# A nanobody on ribosome-binding factor A, read residue by residue

## The surface the nanobody covers

The target is bacterial ribosome-binding factor A, a protein that helps the small ribosomal subunit mature. Structures and binding changes alike are computed here; no measurement has confirmed them.

The nanobody covers a mostly polar, largely acidic surface. One helix offers target Glu19 and Arg22, and another offers Glu33 and Asp34. Between them lie a loop with Leu41 and Thr43, a strand with Thr45 and Glu48, and further loops carrying Asp61, Asp99, Val102 and Gly105.

Target sequence: MSSKSADKHPYPRSARVNEILREVISDVIVRLEDLDDRLGLLTVTGVETTPDLRHATVFFDSLTPEAKAGLEDRRVQIQGQVNAQTKMKRTPKLDFRIDPAVRSGESVEEIIRRLHAEDEQN

Starting nanobody: QVQLVESGGGLVQAGGSLRLSCAASGSIAGVVKAGWYRQAPGKQRELVAAINSEGRTSYADSVKGRFTISRDNAKNTVYLQMNSLKPGDTAVYYCNLLEYYGPRVPAYWGQGTQVTVSS

Folding the sequences together gives this model.
């Protein structure tokens, strides 16, 4: 009798979803930067989803008021492209924010230590 | 763990030029984006210029046409050429590098270099 275990992921499913969304959203936004000069040169530094996957906060290294306005104007388009590129049953509603860790000048060593703590060492 | 050392700051007269350098202790070839920020006393740190791994650049409106960001992967160095300097450009200038780490893209920061533009 073989176990029918699903594929195991090395970290929690929420972290894997966050990583996938960061990559997909980054790709979508890069293409939009060619169409909307307000966006400038954005970098998505992370994505945090709610457990029910209905909402996701997208963090950026910098986010001028103009860039935020451009993202808000295109939010439905971005969400549609995320839905098309993922197998999620529901596309989360996106909220766009500046990453406070990048703005504050937090050192990479501090970020790495915090990420390890968030992984909940057992 | 990449360390960043800025240099090239100093005192310059309005209309003058400076070239800032940001030397990294390790390879910058895999860096997502490099940037220069500045912070004047009592103000928030603001992005001045950025360059990504594909060479695409972006500039704050206040420096467009006067500042040029570049990178030299062979020297692991990011530059900011600052021309036609104005007193309003006076600030501490910081470079940063953004690099993937798991699900995040943390930033590495230098300690900053002072640029002072006198009239």
């Amino acid at each position: 009798m073989s176990s029918k275990s699903a594929d195991k992921h090395p970290y929690p499913r929420s972290a894997r979803v966050n990583e996938i969304l960061r990559e997909v959203i980054s790709d979508v936004i890069v293409r939009l930067e060619d169409l909307d000069d307000r966006l400038g040169l954005l970098t998505v530094t992370g994505v945090e989803t709610t457990p029910d996957l209905r909402h996701a906060t997208v963090f950026f290294d910098s986010l001028t008021p103009e860039a935020k306005a451009g993202l808000e104007d295109r939010r439905v388009q971005i969400q549609g492209q995320v839905n098309a590129q993922t197998k999620m049953k529901r596309t989360p509603k996106l909220d766009f924010r500046i990453d406070p860790a990048v703005r504050s000048g937090e050192s990479v060593e501090e970020i790495i230590r915090r990420l390890h703590a968030e992984d909940e060492q057992n | 763990q990449v360390q960043l050392v800025e240099s090239g700051g100093g005192l310059v007269q309005a209309g003058g030029s400076l070239r800032l350098s940001c030397a990294a202790s390790g390879s910058i070839a895999g860096v997502v984006k490099a940037g220069w920020y500045r912070q004047a006393p009592g103000k928030q740190r603001e992005l001045v210029a950025a360059i990504n791994s594909e060479g695409r650049t972006s500039y704050a409106d206040s420096v467009k046409g006067r500042f040029t960001i570049s990178r030299d992967n062979a020297k692991n160095t990011v530059y900011l050429q600052m021309n036609s300097l104005k007193p309003g450009d006076t600030a501490v200038y910081y470079c940063n590098l953004l690099e993937y780490y798991g699900p995040r893209v943390p930033a590495y920061w230098g300690q900053g270099t002072q640029v002072t533009v006198s009239s």

Numbering runs sequentially along each chain, not by an antibody scheme. At the start, binder Lys33 in CDR1 forms a salt bridge with target Asp61 and hydrogen-bonds to Thr43 and the backbone of Leu41. In CDR2, Arg56 pairs with Glu33 and Asp34, while Asn52 and Ser58 touch Leu41. CDR3 does the rest: Leu98 sits against Thr43 and Asp61, Arg104 pairs with Glu48 and Asp99, and Val105 shares a backbone hydrogen bond with Thr45. Each variant below is compared with the parent, meaning the best design so far.

## CDR2 and the CDR3 loop

Variant Asn52→Leu, in CDR2: predicted affinity decreases relative to the parent, which stays in place. Asn52 rests on target Leu41, and Leu52 does the same. Elsewhere, Lys33 loses its packing on Leu41 and Ala107 its contact with Val102. Leucine is greasier than asparagine but finds no new partner here, which may be why the swap doesn't pay.

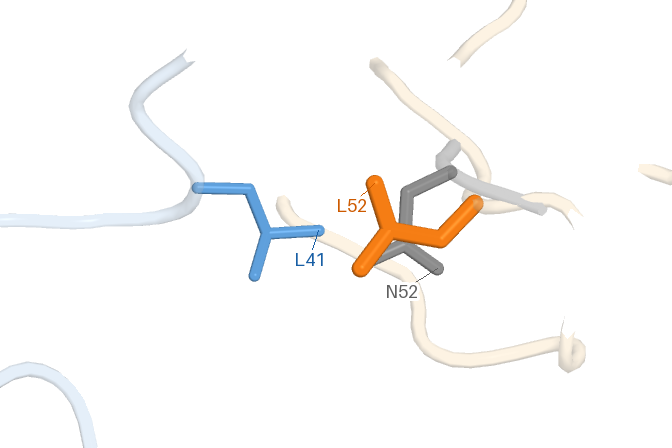
Close-up of Asn52→Leu beside target Leu41, with the old side chain gray, the new one orange and the target blue. Here and below, any dashes link polar atoms that lie close in one sampled model; the text goes by what most predictions agree on, which may be fewer bonds.

All told, the Ser58→Tyr, Tyr101→Lys, Val105→Ser variant is predicted to bind the target far more weakly, and the parent is kept. In the parent, Ser58 touches Leu41, Tyr101 has no steady contact, and Val105 packs on Arg22 and Thr45 as well as sharing its backbone hydrogen bond. The model finds no trustworthy placement for the variant, so there are no new contacts to read. Serine is smaller and more polar than valine, and lost packing at 105 may contribute, but three changes arrive together.

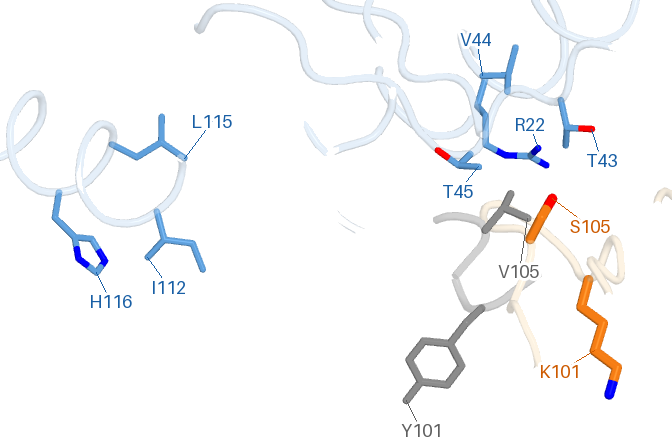
Close-up of Val105→Ser and Tyr101→Lys, with target Arg22, Thr43, Val44, Thr45, Ile112, Leu115 and His116.

The predicted affinity of the Val32→Ala, Glu99→Gln, Val105→Ser variant, set against the parent, comes out far behind, so the parent remains. Val32, in CDR1, only grazes target Thr43, and Glu99, in CDR3, has no steady contact; Val105 is the one with real work to do. Again the pose is too uncertain to show what replaces it. Both valine changes trim hydrophobic bulk, a possible cost that this combination can't assign to either.

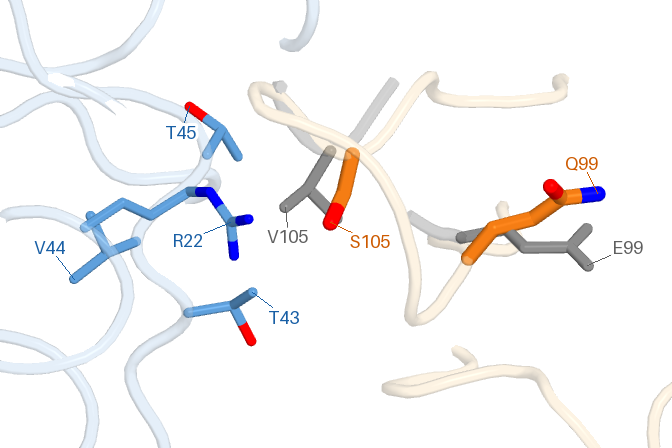
Close-up of Val105→Ser and Glu99→Gln, the variant laid onto the earlier design's pose, with target Arg22, Thr43, Val44 and Thr45.

Introducing Ser58→Tyr, Tyr101→Lys and Gly102→Ser into the binder increases its predicted affinity for the target, and this variant becomes the parent. Tyr58 now packs on Gly40 as well as Leu41, a broader contact than the small serine made. Gly102 gives up its backbone hydrogen bond to Arg22, but Ser102 hydrogen-bonds to Glu19, as does Tyr100. Lys101 makes no steady contact. A larger aromatic ring at 58 and a new hydroxyl at 102 both plausibly help, though the trial doesn't separate them.

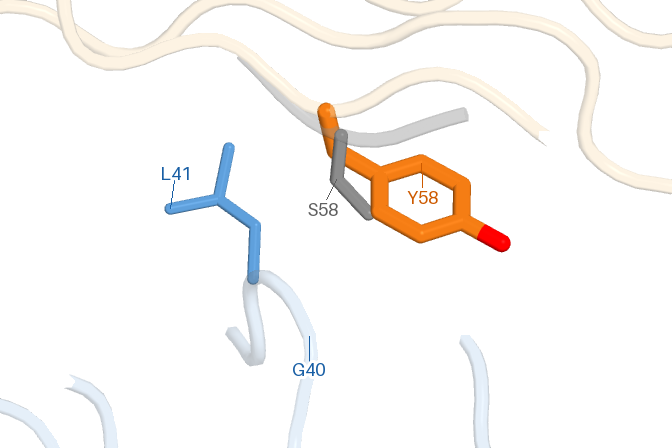
Close-up of Ser58→Tyr, with target Gly40 and Leu41.

## The CDR3 core, from Leu98 to position 105

Leu98→Met, Tyr100→His and Ser102→Thr, when placed together in the parent, unfavorably shift predicted binding by a wide margin; the parent is unchanged. Leu98 packs on Thr43 and Asp61, Tyr100 packs on Arg22 and hydrogen-bonds to Glu19, and Ser102 also hydrogen-bonds to Glu19. All three positions are in use, and the variant yields no reliable pose. Histidine is a smaller aromatic than tyrosine and lacks its hydroxyl, so contact at 100 may suffer, but the blame can't be divided.

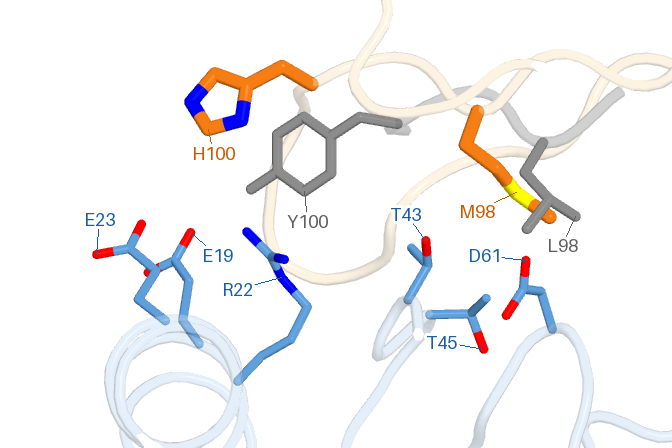
Close-up of Leu98→Met and Tyr100→His, with target Glu19, Arg22, Glu23, Thr43, Thr45 and Asp61.

The Leu98→Tyr variant is predicted to be a far weaker binder than the parent, which carries on. This single change puts the loss on position 98 itself. Leucine is compact enough to sit against Thr43 and Asp61; tyrosine is bulkier and carries a hydroxyl, and probably doesn't fit the same space. The model offers no dependable pose to check that against.

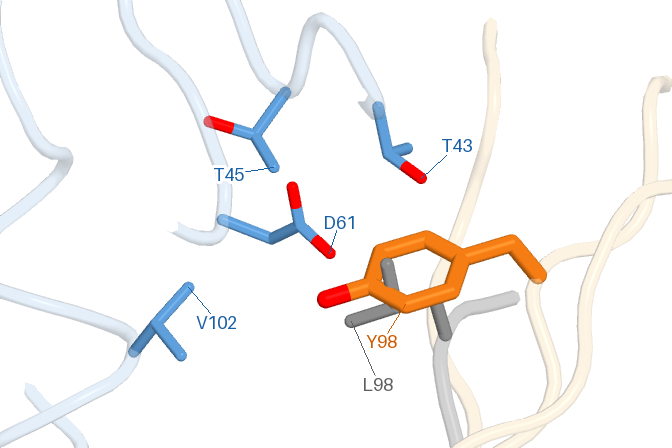
Close-up of Leu98→Tyr, with target Thr43, Thr45, Asp61 and Val102.

Variant Val105→Ser, made alone: predicted affinity increases relative to the parent, and Ser105 is carried forward. Serine keeps the backbone hydrogen bond with Thr45 and some packing there, and adds a hydrogen bond to Arg22. Lys101 gains a backbone hydrogen bond to Arg22, and Leu98 now reaches Thr45. Against that, Pro103 loses its contact with Glu19 and Arg104 its contact with Gly46. A polar side chain seems to suit this polar spot. The new parent differs from the earlier Tyr58, Lys101, Ser105 combination only by Ser102, so in the predictions that serine appears to decide whether the set works.

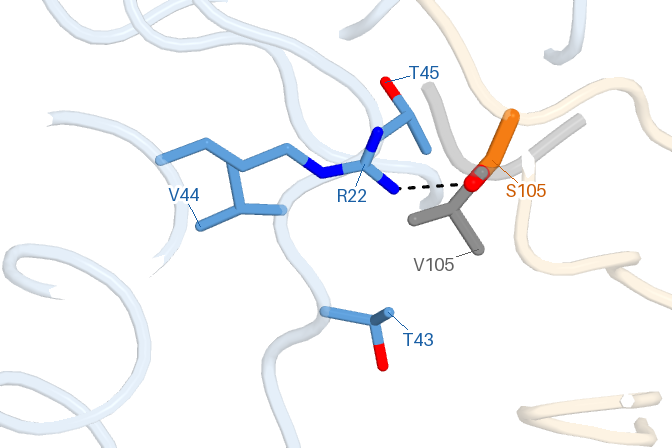
Close-up of Val105→Ser, with target Arg22, Thr43, Val44 and Thr45.

All told, the Leu98→Phe, Ser105→Asn, Ala107→Phe variant is predicted to bind the target far more weakly, and the parent holds. Phe98 keeps Thr43 but loses Thr45 and Asp61. Asn105 has no steady contact, and Phe107 leaves Val102 for Thr45 and Asp61. The whole pose shifts: Leu47 picks up Ser62, while Ser102 loses Glu19 and Arg104 loses both its salt bridge with Glu48 and its packing on Phe59. Two bulky rings may be pushing the loop out of place, though their effects can't be told from that of Asn105.

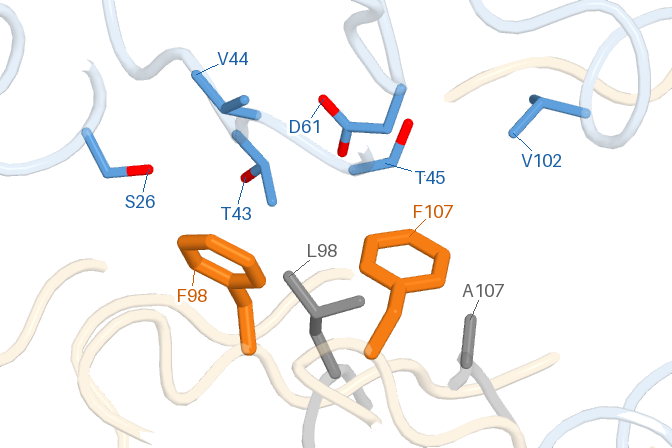
Close-up of Leu98→Phe and Ala107→Phe, with target Ser26, Thr43, Val44, Thr45, Asp61 and Val102.

The predicted affinity of the Tyr58→Trp, Tyr100→Phe, Ser105→Pro variant, set against the parent, comes out far behind, and the parent stays. Tyr58 covers Gly40 and Leu41, Tyr100 packs on Arg22, and Ser105 bonds to both Arg22 and Thr45. None of the replacements can be placed with confidence. Proline has neither a hydroxyl nor a backbone N–H, so it looks poorly suited to position 105, but the two aromatic swaps may also contribute.

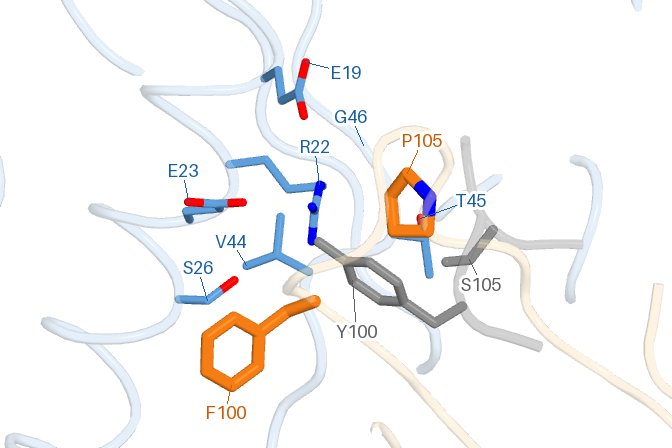
Close-up of Ser105→Pro and Tyr100→Phe, with target Glu19, Arg22, Glu23, Ser26, Val44, Thr45 and Gly46.

Introducing Glu99→Gln into the binder greatly decreases its predicted affinity for the target, so Glu99 is retained. This residue has no steady contact with the target, and the variant has no reliable pose. The change removes a negative charge, but the contacts don't explain so large an effect.

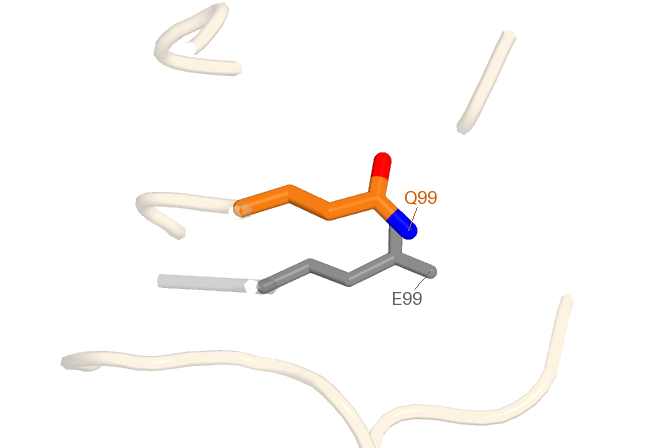
Close-up of Glu99→Gln, with no target residue close enough to be drawn.

## Lys33 and the rest of CDR1

Lys33→Arg, when placed in the parent, unfavorably shifts predicted binding by a large margin, and the parent keeps its lysine. Lys33 forms a salt bridge with Asp61, hydrogen-bonds to Thr43 and the backbone of Leu41, and packs on Leu41 and Asp61. Arginine preserves the positive charge, yet the model no longer settles on a pose. Charge alone is apparently not enough; arginine's larger head group may not fit.

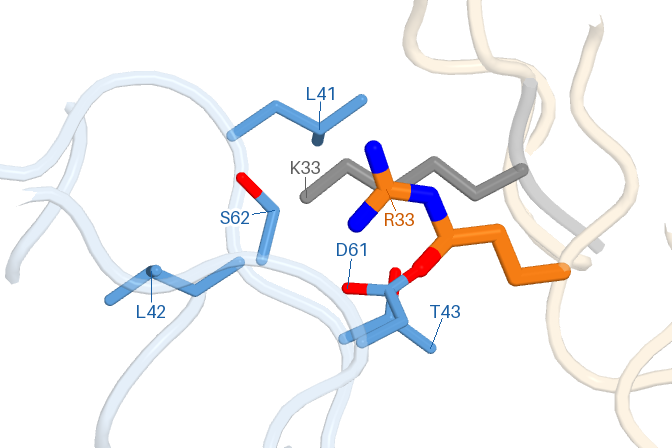
Close-up of Lys33→Arg, with target Leu41, Leu42, Thr43, Asp61 and Ser62.

The Ala34→Met, Glu54→Asp, Glu99→Gln variant is predicted to be a stronger binder than the parent, and it takes over that role. None of the three positions, in CDR1, CDR2 and CDR3 respectively, steadily touches the target before or after. Lys33 even loses its packing on Asp61, though not their salt bridge, and Trp109 loses Gly105. The contacts don't account for the gain. Gln99 is now tolerated alongside Met34 and Asp54, so its effect depends on its surroundings.

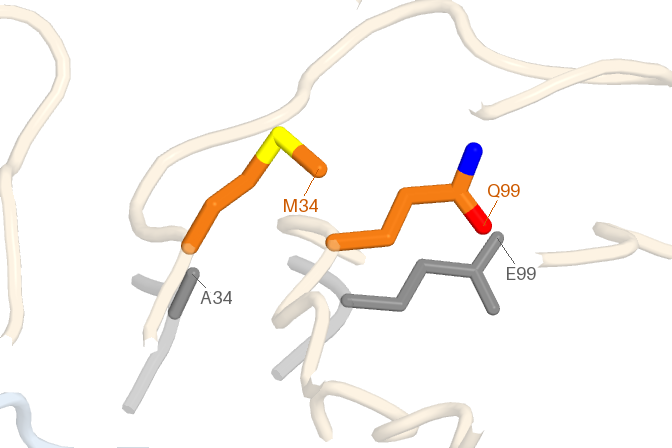
Close-up of Ala34→Met and Glu99→Gln, with no target residue close enough to be drawn.

Variant Ala29→Phe, Gly30→Asn, Pro106→Ile: predicted affinity decreases sharply relative to the parent, which remains. The first two positions are in CDR1 and the third in CDR3, and none touches the target steadily in either design. The damage shows elsewhere: Lys101 and Pro103 lose their backbone hydrogen bonds to Arg22, and Arg104 trades Phe59 for Gly46. The changes may disturb the CDR3 loop indirectly, but which one does so is unclear.

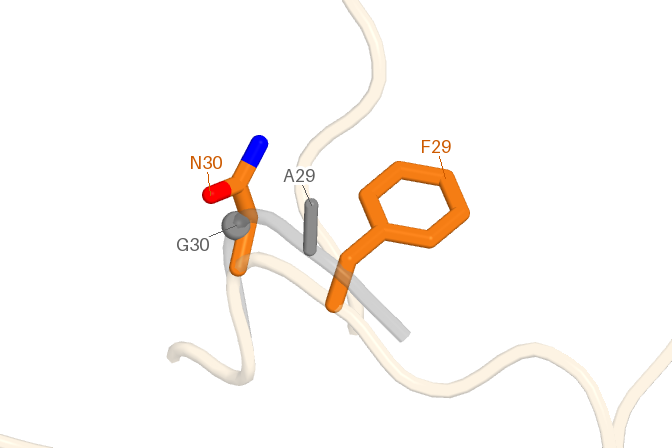
Close-up of Ala29→Phe and Gly30→Asn, with no target residue close enough to be drawn.

All told, the Ala29→Phe, Val32→Ala, Pro106→Ile variant is predicted to bind the target about as well as the parent, so the parent is kept. Val32 gives up only its faint touch on Thr43, and Lys33 regains packing on Asp61. Phe29 and Ile106 were also in the previous variant, so they needn't be harmful in themselves; Asn30 becomes the likelier problem there.

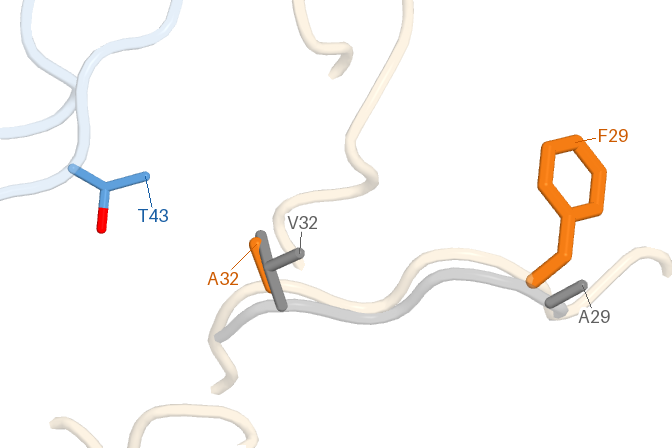
Close-up of Val32→Ala and Ala29→Phe, the old binder laid onto the new pose, with target Thr43.

The predicted affinity of the Ile28→Leu, Ala29→Phe, Val32→Ala variant, set against the parent, comes out far behind, and the parent stands. All three positions lie in CDR1, away from the main contacts, and no firm pose emerges. Phe29 and Ala32 were tolerated alongside Ile106, so suspicion falls on Leu28 or on the absence of Ile106. The contacts don't say why.

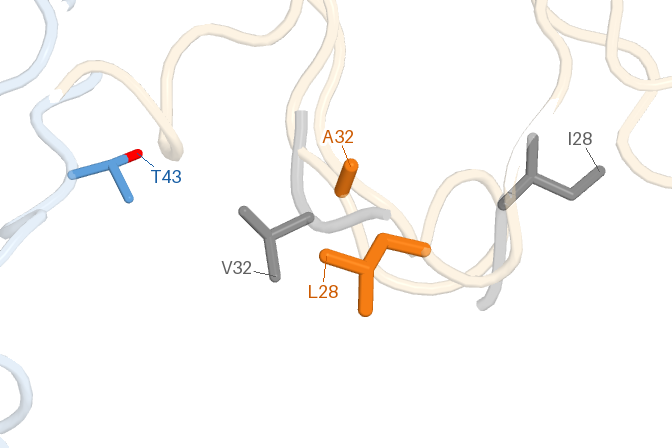
Close-up of Val32→Ala and Ile28→Leu, the variant laid onto the earlier design's pose, with target Thr43.

## CDR2 and CDR3 together

Introducing Tyr58→His, Leu98→Tyr and Ser105→Val into the binder greatly decreases its predicted affinity for the target, and the parent is unchanged. His58 still covers Gly40 and Leu41. Tyr98 loses Thr45, and Val105 keeps its backbone bond with Thr45 but replaces the hydrogen bond to Arg22 with packing. Lys101 and Pro103 also lose their backbone hydrogen bonds to Arg22, and Arg104 loses Phe59. Tyrosine's bulk at 98 is a plausible contributor, given its poor showing alone, but the other two changes may share the cost.

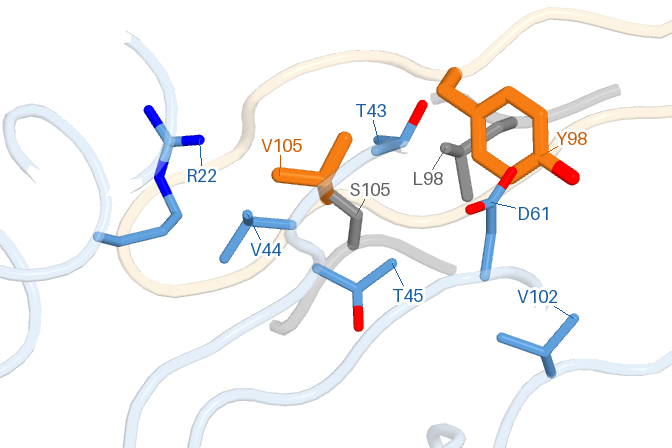
Close-up of Ser105→Val and Leu98→Tyr, with target Arg22, Thr43, Val44, Thr45, Asp61 and Val102.

The overall best is therefore the variant that brought in Met34, Asp54 and Gln99, on top of Tyr58, Lys101, Ser102 and Ser105. It is predicted to bind far more strongly than the starting nanobody.

Best design: QVQLVESGGGLVQAGGSLRLSCAASGSIAGVVKMGWYRQAPGKQRELVAAINSDGRTYYADSVKGRFTISRDNAKNTVYLQMNSLKPGDTAVYYCNLLQYKSPRSPAYWGQGTQVTVSS

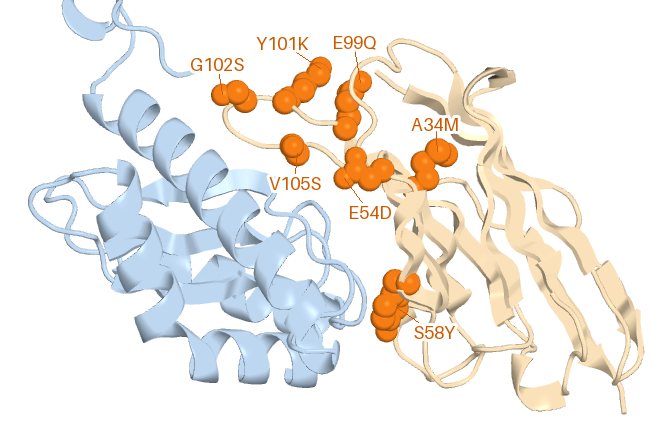
The whole final complex, target pale blue and binder pale orange, with the side chains that differ from the start shown as orange spheres.

## What this surface wants from a binder

The predictions favor a positive charge facing each acidic patch: Lys33 at Asp61, Arg56 at Asp34, and Arg104 between Glu48 and Asp99. At 33 the charge should stay on lysine, since arginine alone costs a great deal. The two arginines were never varied, so their value is inferred from contacts only.

Position 98 favors leucine. Tyrosine is much worse alone, and methionine and phenylalanine appear only in losing combinations. Position 105 favors a small polar serine, provided the rest of the loop suits it: the change helps once Tyr58, Lys101 and Ser102 are present, but two combinations lacking Ser102 do badly. Asparagine, proline and valine there all sit in weaker variants, each with other changes.

Around Leu41, Asn52 is preferable to leucine, and Tyr58 gives broad cover, though its own contribution is never isolated. Near Glu19 and Arg22, Tyr100 and Ser102 look worth keeping, with the same doubt. Small Ala107 is the safer choice, as phenylalanine there coincides with a displaced pose.

Finally, residues that don't touch the target still deserve caution. Gln99 is costly alone yet acceptable beside Met34 and Asp54, and CDR1 changes range from neutral to very unfavorable depending on their companions. Such positions are best judged in the full context of the design.